The target was a response regulator from Deinococcus, possibly a single domain of it.

Target sequence: MTMYTGTLDAPLRHTPPILLVEDGGAMRTLQRFLLQREGWPLLECRDLADARAVLATTTPALVILDVKLPSGSGLELLPLIDRSRTRVLVMSGAAAEADLAPGVADAFLAKPFELSTFTALIEQLTN

Starting nanobody sequence, numbered sequentially along the chain: QVQLQESGGGLVQAGGSLRLSCAASGNPRGLAAMGWYRQAPGKEREFVAAIFSSGDTMYADSVKGRFTISRDNAKNTVYLQMNSLKPEDTAVYYCASINRDYWGQGTQVTVSS

Backbone model:
């Protein structure tokens, strides 16, 4: 019994996963670190096709989606999400934020963002 | 359009220190969130530290208390001061613009035991 007690990682939560839809490697790696440090089960997608496939077979607790993806807008995923079971956090640059209708998501987070705001929103949206 | 260039890597004994620099050139406007990442052989690239325009910083648990990220906006340069180095810190270190997904070419850090 030598290696796991008192580890640096938080205990894994026994909840539906968070789905992260982000193509940028630096941002995705930071978001992964933040979410895994808090013990969230995580599914990662870099494009719309992978995200559609995951949503067809999985009901996440939360979808974090970037508006701008190489294959199109992350907002194209919204009709595939059962909002009675899945919360949505939209991440956007300032220019894209102006195009978002009220109620399209459960929360927005503009890039660049403050880390405390990111983690507080995740807790709010998943509890 | 933006180029990021790391420097300051090298070979160092365990317990030693190094300071990495990341100079931004080209058109470096809007580099609001900058970070350091590292990749050891056979491993996935991992987050090390970030600094945001607010001045806020964040560190991976494995480096917290040993590494310090800072920036000099006049020079468009981000630094990583690495103290109390361990063999486990051996990796290629990459500078990145987190919100723009621009990357440097990397600098090798090797910590001998």
């Amino acid at each position: 019994m030598t290696m796991y007690t008192g580890t640096l990682d938080a205990p894994l939560r026994h909840t539906p996963p968070i789905l992260l839809v982000e193509d940028g490697g630096a941002m995705r790696t930071l978001q992964r670190f933040l979410l895994q440090r808090e013990g969230w089960p995580l599914l990662e997608c870099r494009d719309l096709a992978d995200a559609r496939a995951v949503l067809a077979t999985t009901t996440p607790a939360l979808v974090i989606l970037d508006v701008k993806l190489p294959s199109g807008s992350g907002l194209e995923l919204l009709p595939l999400i059962d909002r009675s079971r899945t919360r949505v956090l939209v991440m956007s640059g300032a220019a894209a934020e102006a195009d978002l209708a009220p109620g399209v998501a459960d929360a927005f987070l503009a890039k660049p963002f403050e880390l405390s705001t990111f983690t507080a929103l995740i807790e709010q949206l998943t509890n | 359009q933006v180029q990021l260039q790391e420097s300051g890597g090298g070979l160092v004994q365990a317990g030693g220190s190094l300071r990495l620099s990341c100079a931004a050139s080209g058109n470096p406007r809007g580099l609001a969130a900058m970070g350091w990442y590292r990749q050891a052989p056979g491993k996935e690239r991992e987050f090390v530290a970030a600094i945001f325009s607010s001045g806020d910083t964040m560190y991976a648990d494995s480096v917290k208390g040993r590494f310090t990220i800072s920036r000099d906006n006049a020079k468009n340069t981000v630094y990583l001061q690495m103290n109390s180095l361990k063999p486990e810190d051996t990796a290629v270190y990459y500078c990145a613009s987190i919100n723009r997904d621009y990357w440097g070419q990397g600098t090798q850090v090797t910590v001998s035991s």

All structures and binding effects described here were predicted by computation, and none was measured experimentally.

## Candidate 1: F52->L and Y59->S

Two mutations in the binder's CDR2, F52->L and Y59->S, weakened predicted binding. F52 had rested against target L115, and leucine touched both L115 and E114. Y59 had only grazed target F33 and R37, and serine kept just the marginal contact with F33. Losing aromatic surface may have mattered, but the contacts did not clearly explain the decline, and neither mutation could be blamed alone.

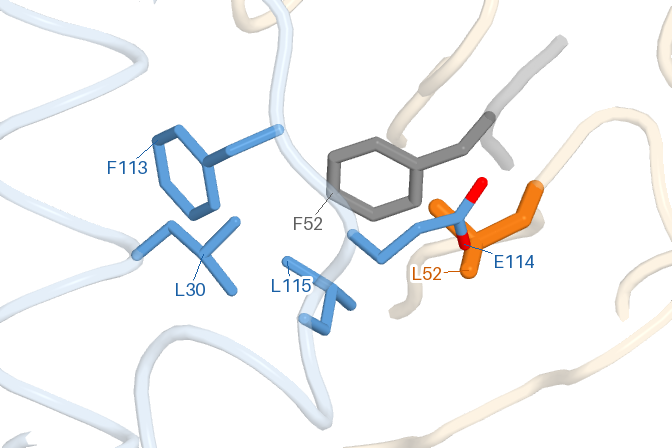
F52->L is shown near target L30, F113, E114 and L115, with the old side chain gray, the new one orange and target residues blue. These views use one predicted model apiece and draw its polar contacts as dashes; the description keeps to bonds found in a majority of the models.

## Candidate 2: D56->Y

With D56->Y in CDR2, computed binding went down sharply from the baseline, which was still the starting design. Binder D56 had sat near target E114, another negative charge. Tyrosine removed that pairing, yet the complex could no longer be modelled reliably. A bulky ring apparently suited the site less well than a small acid did.

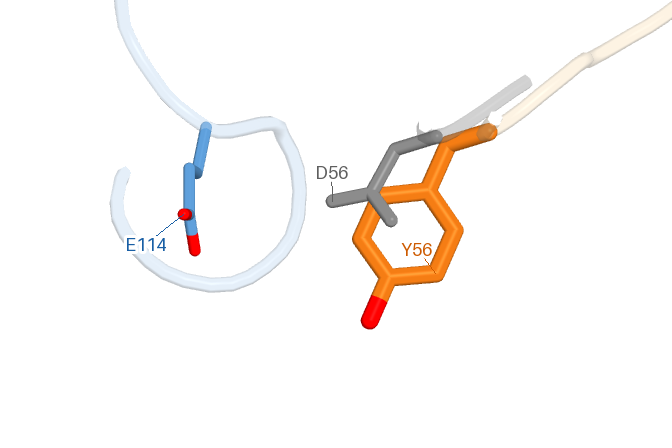
D56->Y is shown beside target E114.

## Candidate 3: D101->N

The modelled interaction got weaker with D101->N in CDR3. Binder D101 had lain against target G24 and hydrogen-bonded to the backbone of G25 and A26, at the start of a helix. Asparagine preserved these contacts, which suggested that the missing charge mattered. The first turn of a helix exposes backbone NH groups and carries a partial positive charge, making it a natural site for a carboxylate.

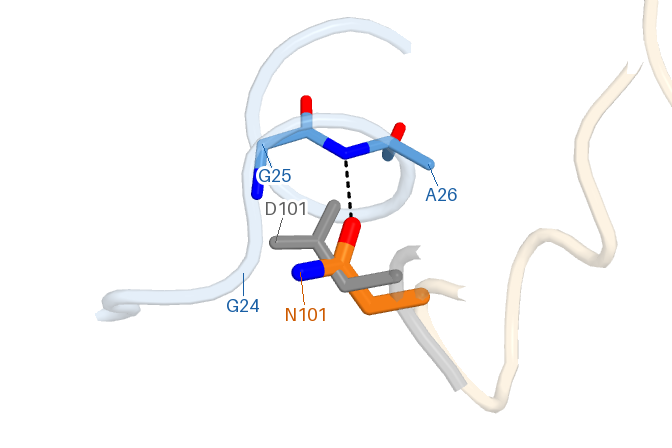
D101->N is shown with target G24, G25 and A26.

## Candidate 4: D101->S

At the same binder position, D101->S made predicted binding much weaker. Aspartate had engaged target G24, G25 and A26, whereas the serine candidate had no dependable placement on the target. Being both neutral and shorter, serine probably gave up reach as well as charge.

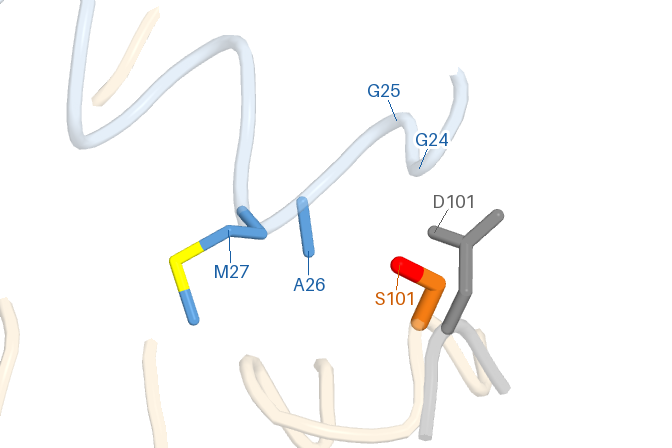
D101->S is shown near target G24 through M27.

## Candidate 5: A96->W and I98->W

Introducing A96->W and I98->W into CDR3 sent computed binding far down. Binder A96 had just brushed target A26, while I98 had nestled against A26, M27 and L30. The new arrangement was too uncertain for contacts to be assigned. The tryptophans may have crowded the target helix, although their separate effects were unknown.

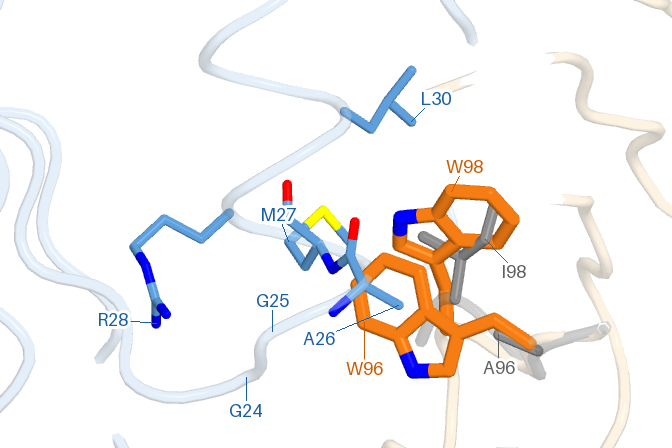
A96->W and I98->W are laid onto the earlier design's pose, near target G24 through R28 and L30.

## Candidate 6: A32->L and I98->P

The combination of A32->L in CDR1 and I98->P in CDR3 left the modelled interaction much weaker. In the baseline, A32 had touched target P112, and I98 had met the helix bearing target M27 and L30. No trustworthy binding geometry emerged for the candidate. Leucine might have been too large for its space, or proline might have distorted the loop.

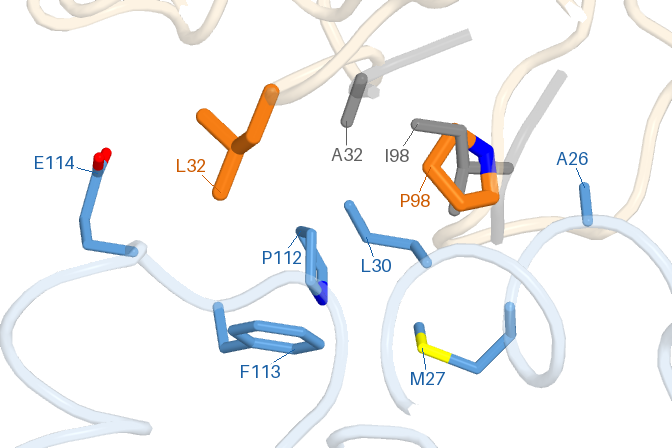
A32->L and I98->P are shown with target A26, M27, L30 and P112 through E114.

## Candidate 7: I98->A

Predicted binding was far weaker with I98->A alone. Alanine removed most of the side chain that had contacted target A26, M27 and L30, and the nanobody's position became uncertain. Since alanine was unlikely to cause crowding, the result pointed to a need for hydrophobic filling here. The earlier tryptophan and proline candidates were consistent with shape mattering too.

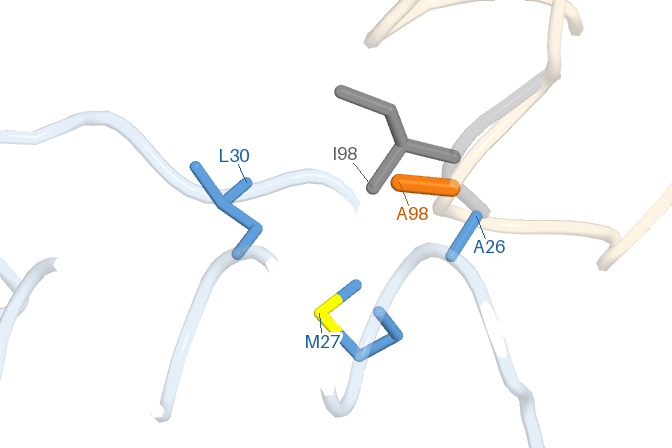
I98->A is shown against target A26, M27 and L30.

## Candidate 8: D56->E

Computed binding went up with D56->E in CDR2. Glutamate remained near the like charge of target E114, but it added a hydrogen bond to the backbone of target L115. Its extra methylene probably let the carboxylate reach the start of another helix, much as binder D101 did at target G25. This candidate became the baseline.

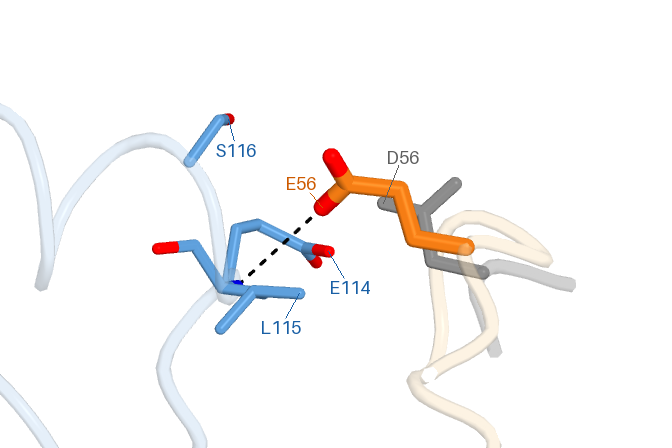
D56->E is shown beside target E114, L115 and S116.

## Candidate 9: N99->L

On the baseline carrying E56, the CDR3 mutation N99->L weakened the modelled interaction. Asparagine had contacted target K111 and P112, while leucine retained only P112. Greater hydrophobicity alone seemed insufficient, perhaps because leucine's branched shape fitted this target loop poorly.

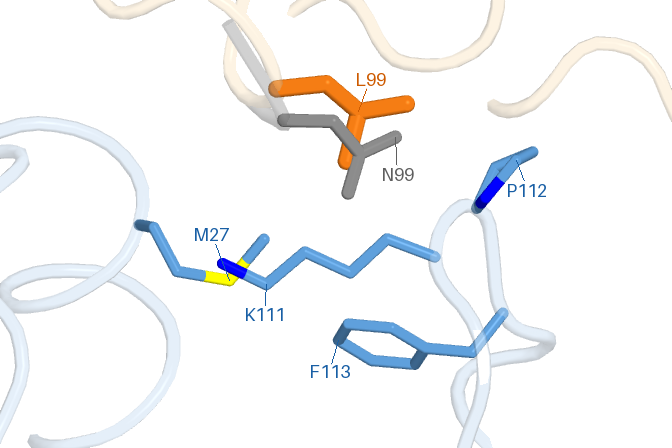
N99->L is shown near target M27, K111, P112 and F113.

## Candidate 10: E56->D and N99->V

When E56->D was paired with N99->V, predicted binding was weaker. Returning to aspartate removed the hydrogen bond to the backbone of target L115, while valine kept asparagine's contacts with target K111 and P112. The earlier comparison of the two acids made the reversion a likely contributor, but valine's share remained unresolved.

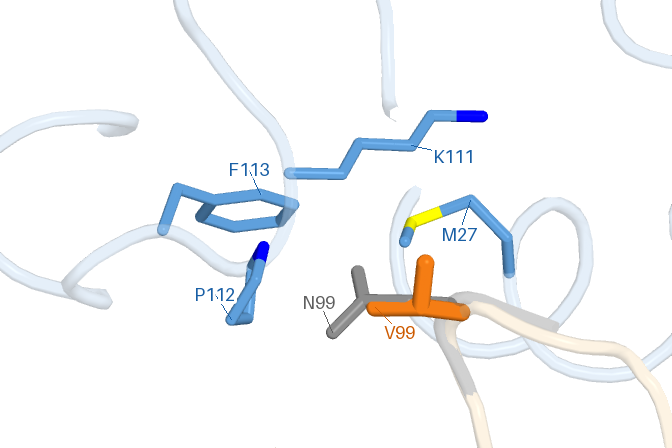
N99->V is shown with target M27, K111, P112 and F113.

## Candidate 11: E56->H

The single mutation E56->H brought computed binding down steeply. Histidine only skimmed target E114 and lacked glutamate's hydrogen bond to the L115 backbone. As with tyrosine, removing the like-charge pairing brought no net benefit. The target's helix backbone appeared to matter more here than its neighbouring acidic side chain.

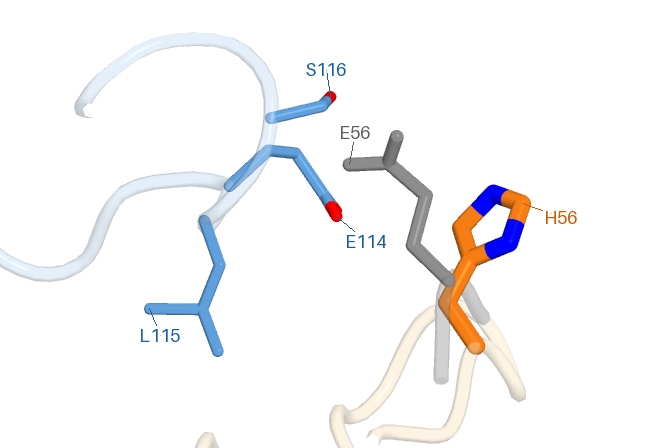
E56->H is shown near target E114, L115 and S116.

## Candidate 12: N99->F and R100->F

The modelled interaction got stronger with N99->F and R100->F in CDR3. F99 kept the contacts with target K111 and P112 and extended to M27 and F113, although binder I98 lost its contact with target A26. Neither arginine nor phenylalanine at binder position 100 engaged the target consistently.

A ring at position 99 bridging the target's helix and loop was therefore the likelier explanation, but an indirect effect of F100 could not be excluded. Both mutations joined E56 in the baseline.

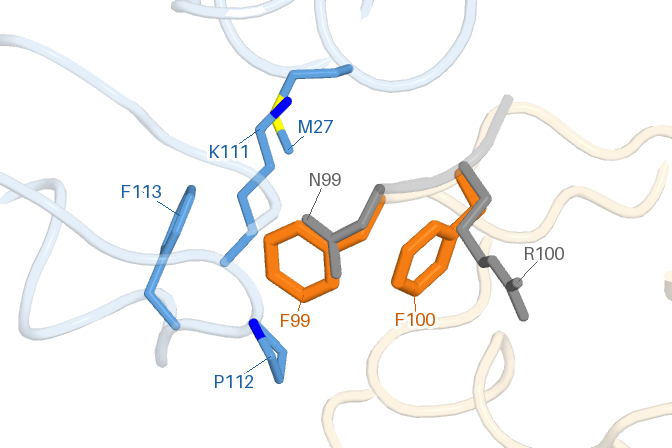
N99->F and R100->F are shown with target M27, K111, P112 and F113.

## Candidate 13: D101->A

Against this baseline, D101->A made predicted binding much weaker. Alanine still touched target G24 but lost the hydrogen bonds to the G25 and A26 backbone. Across the interface, binder E56 also lost the backbone hydrogen bonds it had by then formed with target L115 and S116. Together with the asparagine and serine results, this suggested that D101 helped seat the whole nanobody.

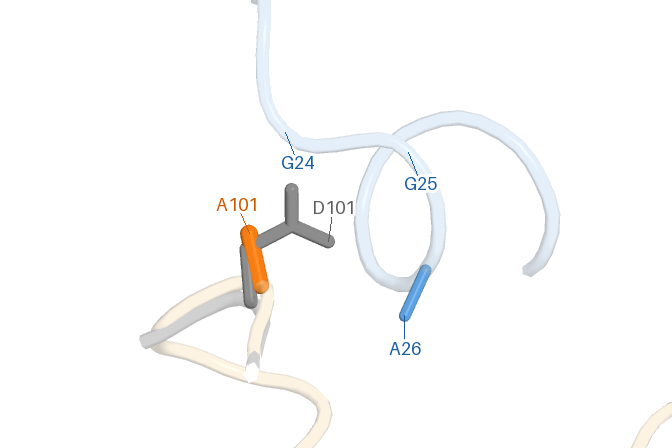
D101->A is shown beside target G24, G25 and A26.

## Candidate 14: M58->E

With M58->E in CDR2, computed binding went up. Glutamate preserved methionine's contacts with target F33, L34 and L115 and added a salt bridge to R37. Binder E56 also gained a further hydrogen bond to target S116. The new side chain probably suited this mixed surface because its methylenes could lie along the hydrophobic patch while its charged tip met the arginine. E58 was carried into the baseline.

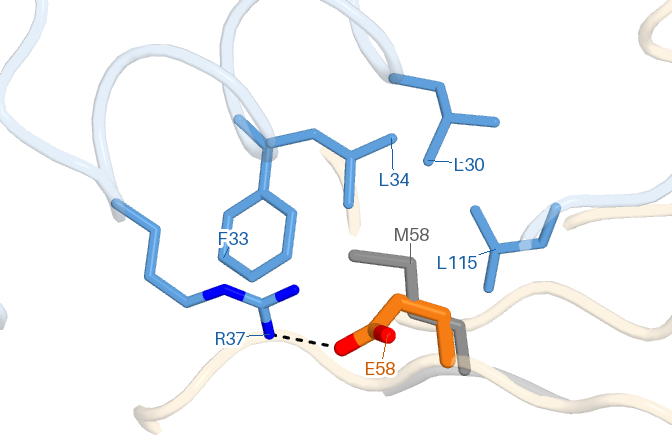
M58->E is shown among target L30, F33, L34, R37 and L115.

## Candidate 15: F99->V

The modelled interaction became weaker after F99->V. Valine held on to target K111 and P112 but no longer reached M27 or F113. Elsewhere, binder F52 traded target E114 for F113, and binder I98 regained target A26, evidently without making up the loss. Because binder F100 was unchanged, this comparison supported a contribution from the F99 ring itself.

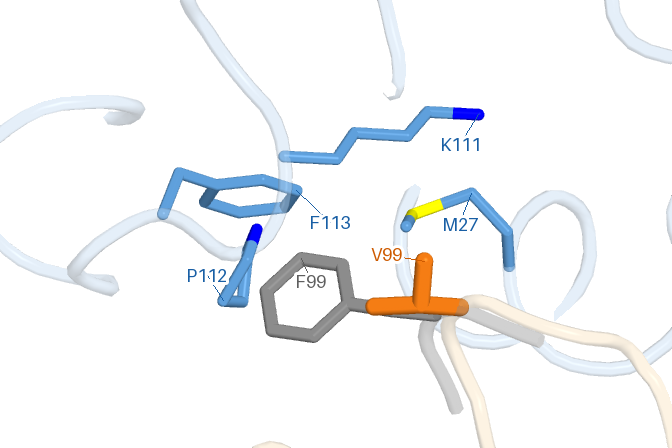
F99->V is shown near target M27, K111, P112 and F113.

## Candidate 16: F52->Y and F99->Y

Adding hydroxyl groups through F52->Y and F99->Y drove computed binding far down. Binder F52 had lain against target E114 and L115, and F99 against target M27, K111, P112 and F113. Neither tyrosine could be placed with confidence. A hydroxyl may have caused crowding or been buried without a hydrogen-bond partner, but the paired mutations did not reveal at which site.

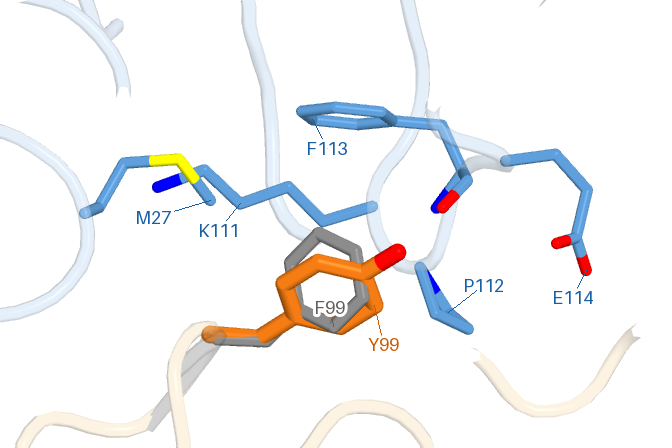
F99->Y is laid onto the earlier design's pose, near target M27 and K111 through E114.

## Candidate 17: S54->A and E56->R

Predicted binding was weaker with S54->A and E56->R in CDR2. Binder S54 had touched and hydrogen-bonded to target E114, whereas alanine scarcely reached it. Arginine replaced glutamate's hydrogen bonds and close packing at target L115 and S116 with glancing contacts, and binder F52 lost touch with target E114. No salt bridge to E114 appeared despite the opposite charge. The lost hydrogen bonds plausibly explained the decline, though it could not be divided between the mutations.

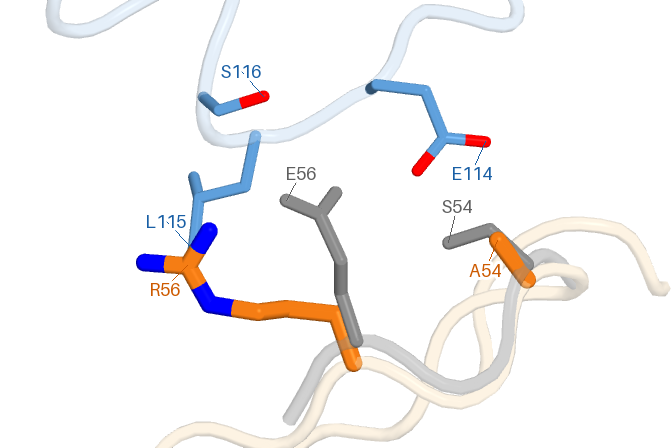
S54->A and E56->R are shown with target E114, L115 and S116.

## The resulting design

Candidate 14 was the best overall. It carried D56->E, M58->E, N99->F and R100->F, and its predicted binding was far stronger than that of the starting nanobody, with a confidently modelled interface.

Final sequence: QVQLQESGGGLVQAGGSLRLSCAASGNPRGLAAMGWYRQAPGKEREFVAAIFSSGETEYADSVKGRFTISRDNAKNTVYLQMNSLKPEDTAVYYCASIFFDYWGQGTQVTVSS

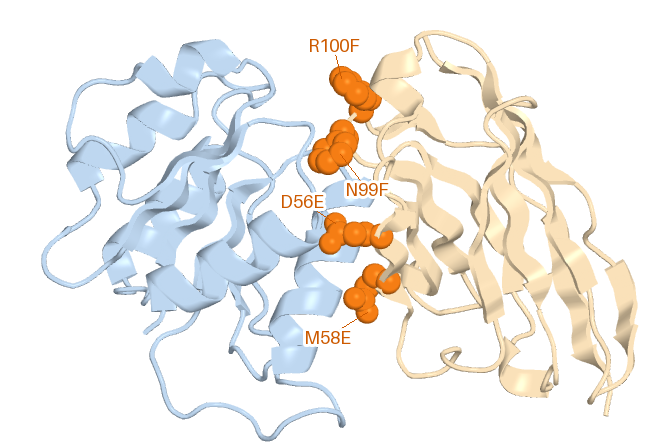
The final complex is shown with the target pale blue, the binder pale orange and the side chains that differ from the start as orange spheres.

## What the predictions favored

The predictions favored acidic binder side chains at the starts of two target helices. Aspartate at position 101 met the backbone of target G25 and A26, and glutamate at position 56 met that of L115 and S116, despite nearby E114. Another glutamate, at binder position 58, combined packing on target F33, L34 and L115 with a salt bridge to R37.

For the hydrophobic surface, they favored isoleucine at binder position 98 against target M27 and L30, and phenylalanine at position 99 between target M27 and the K111 to F113 loop. The best design also retained binder A32 against target P112, F52 against target E114 and L115, and S54 hydrogen-bonded to target E114, although these binder positions were only mutated alongside others. Framework residues Y37, F47 and W103, never varied, lined the target helix from A26 to F33. Binder F100 had no established role.

The changes to avoid, by these predictions, were neutralizing binder position 101, shortening or replacing the acid at 56, trimming 98 to alanine, and using leucine or valine at 99. Paired tryptophans at 96 and 98, leucine at 32 with proline at 98, and paired tyrosines at 52 and 99 were also strongly disfavored. Overall, the predictions favored carboxylates that could reach a helix start or an arginine, arranged around closely fitted hydrophobic side chains.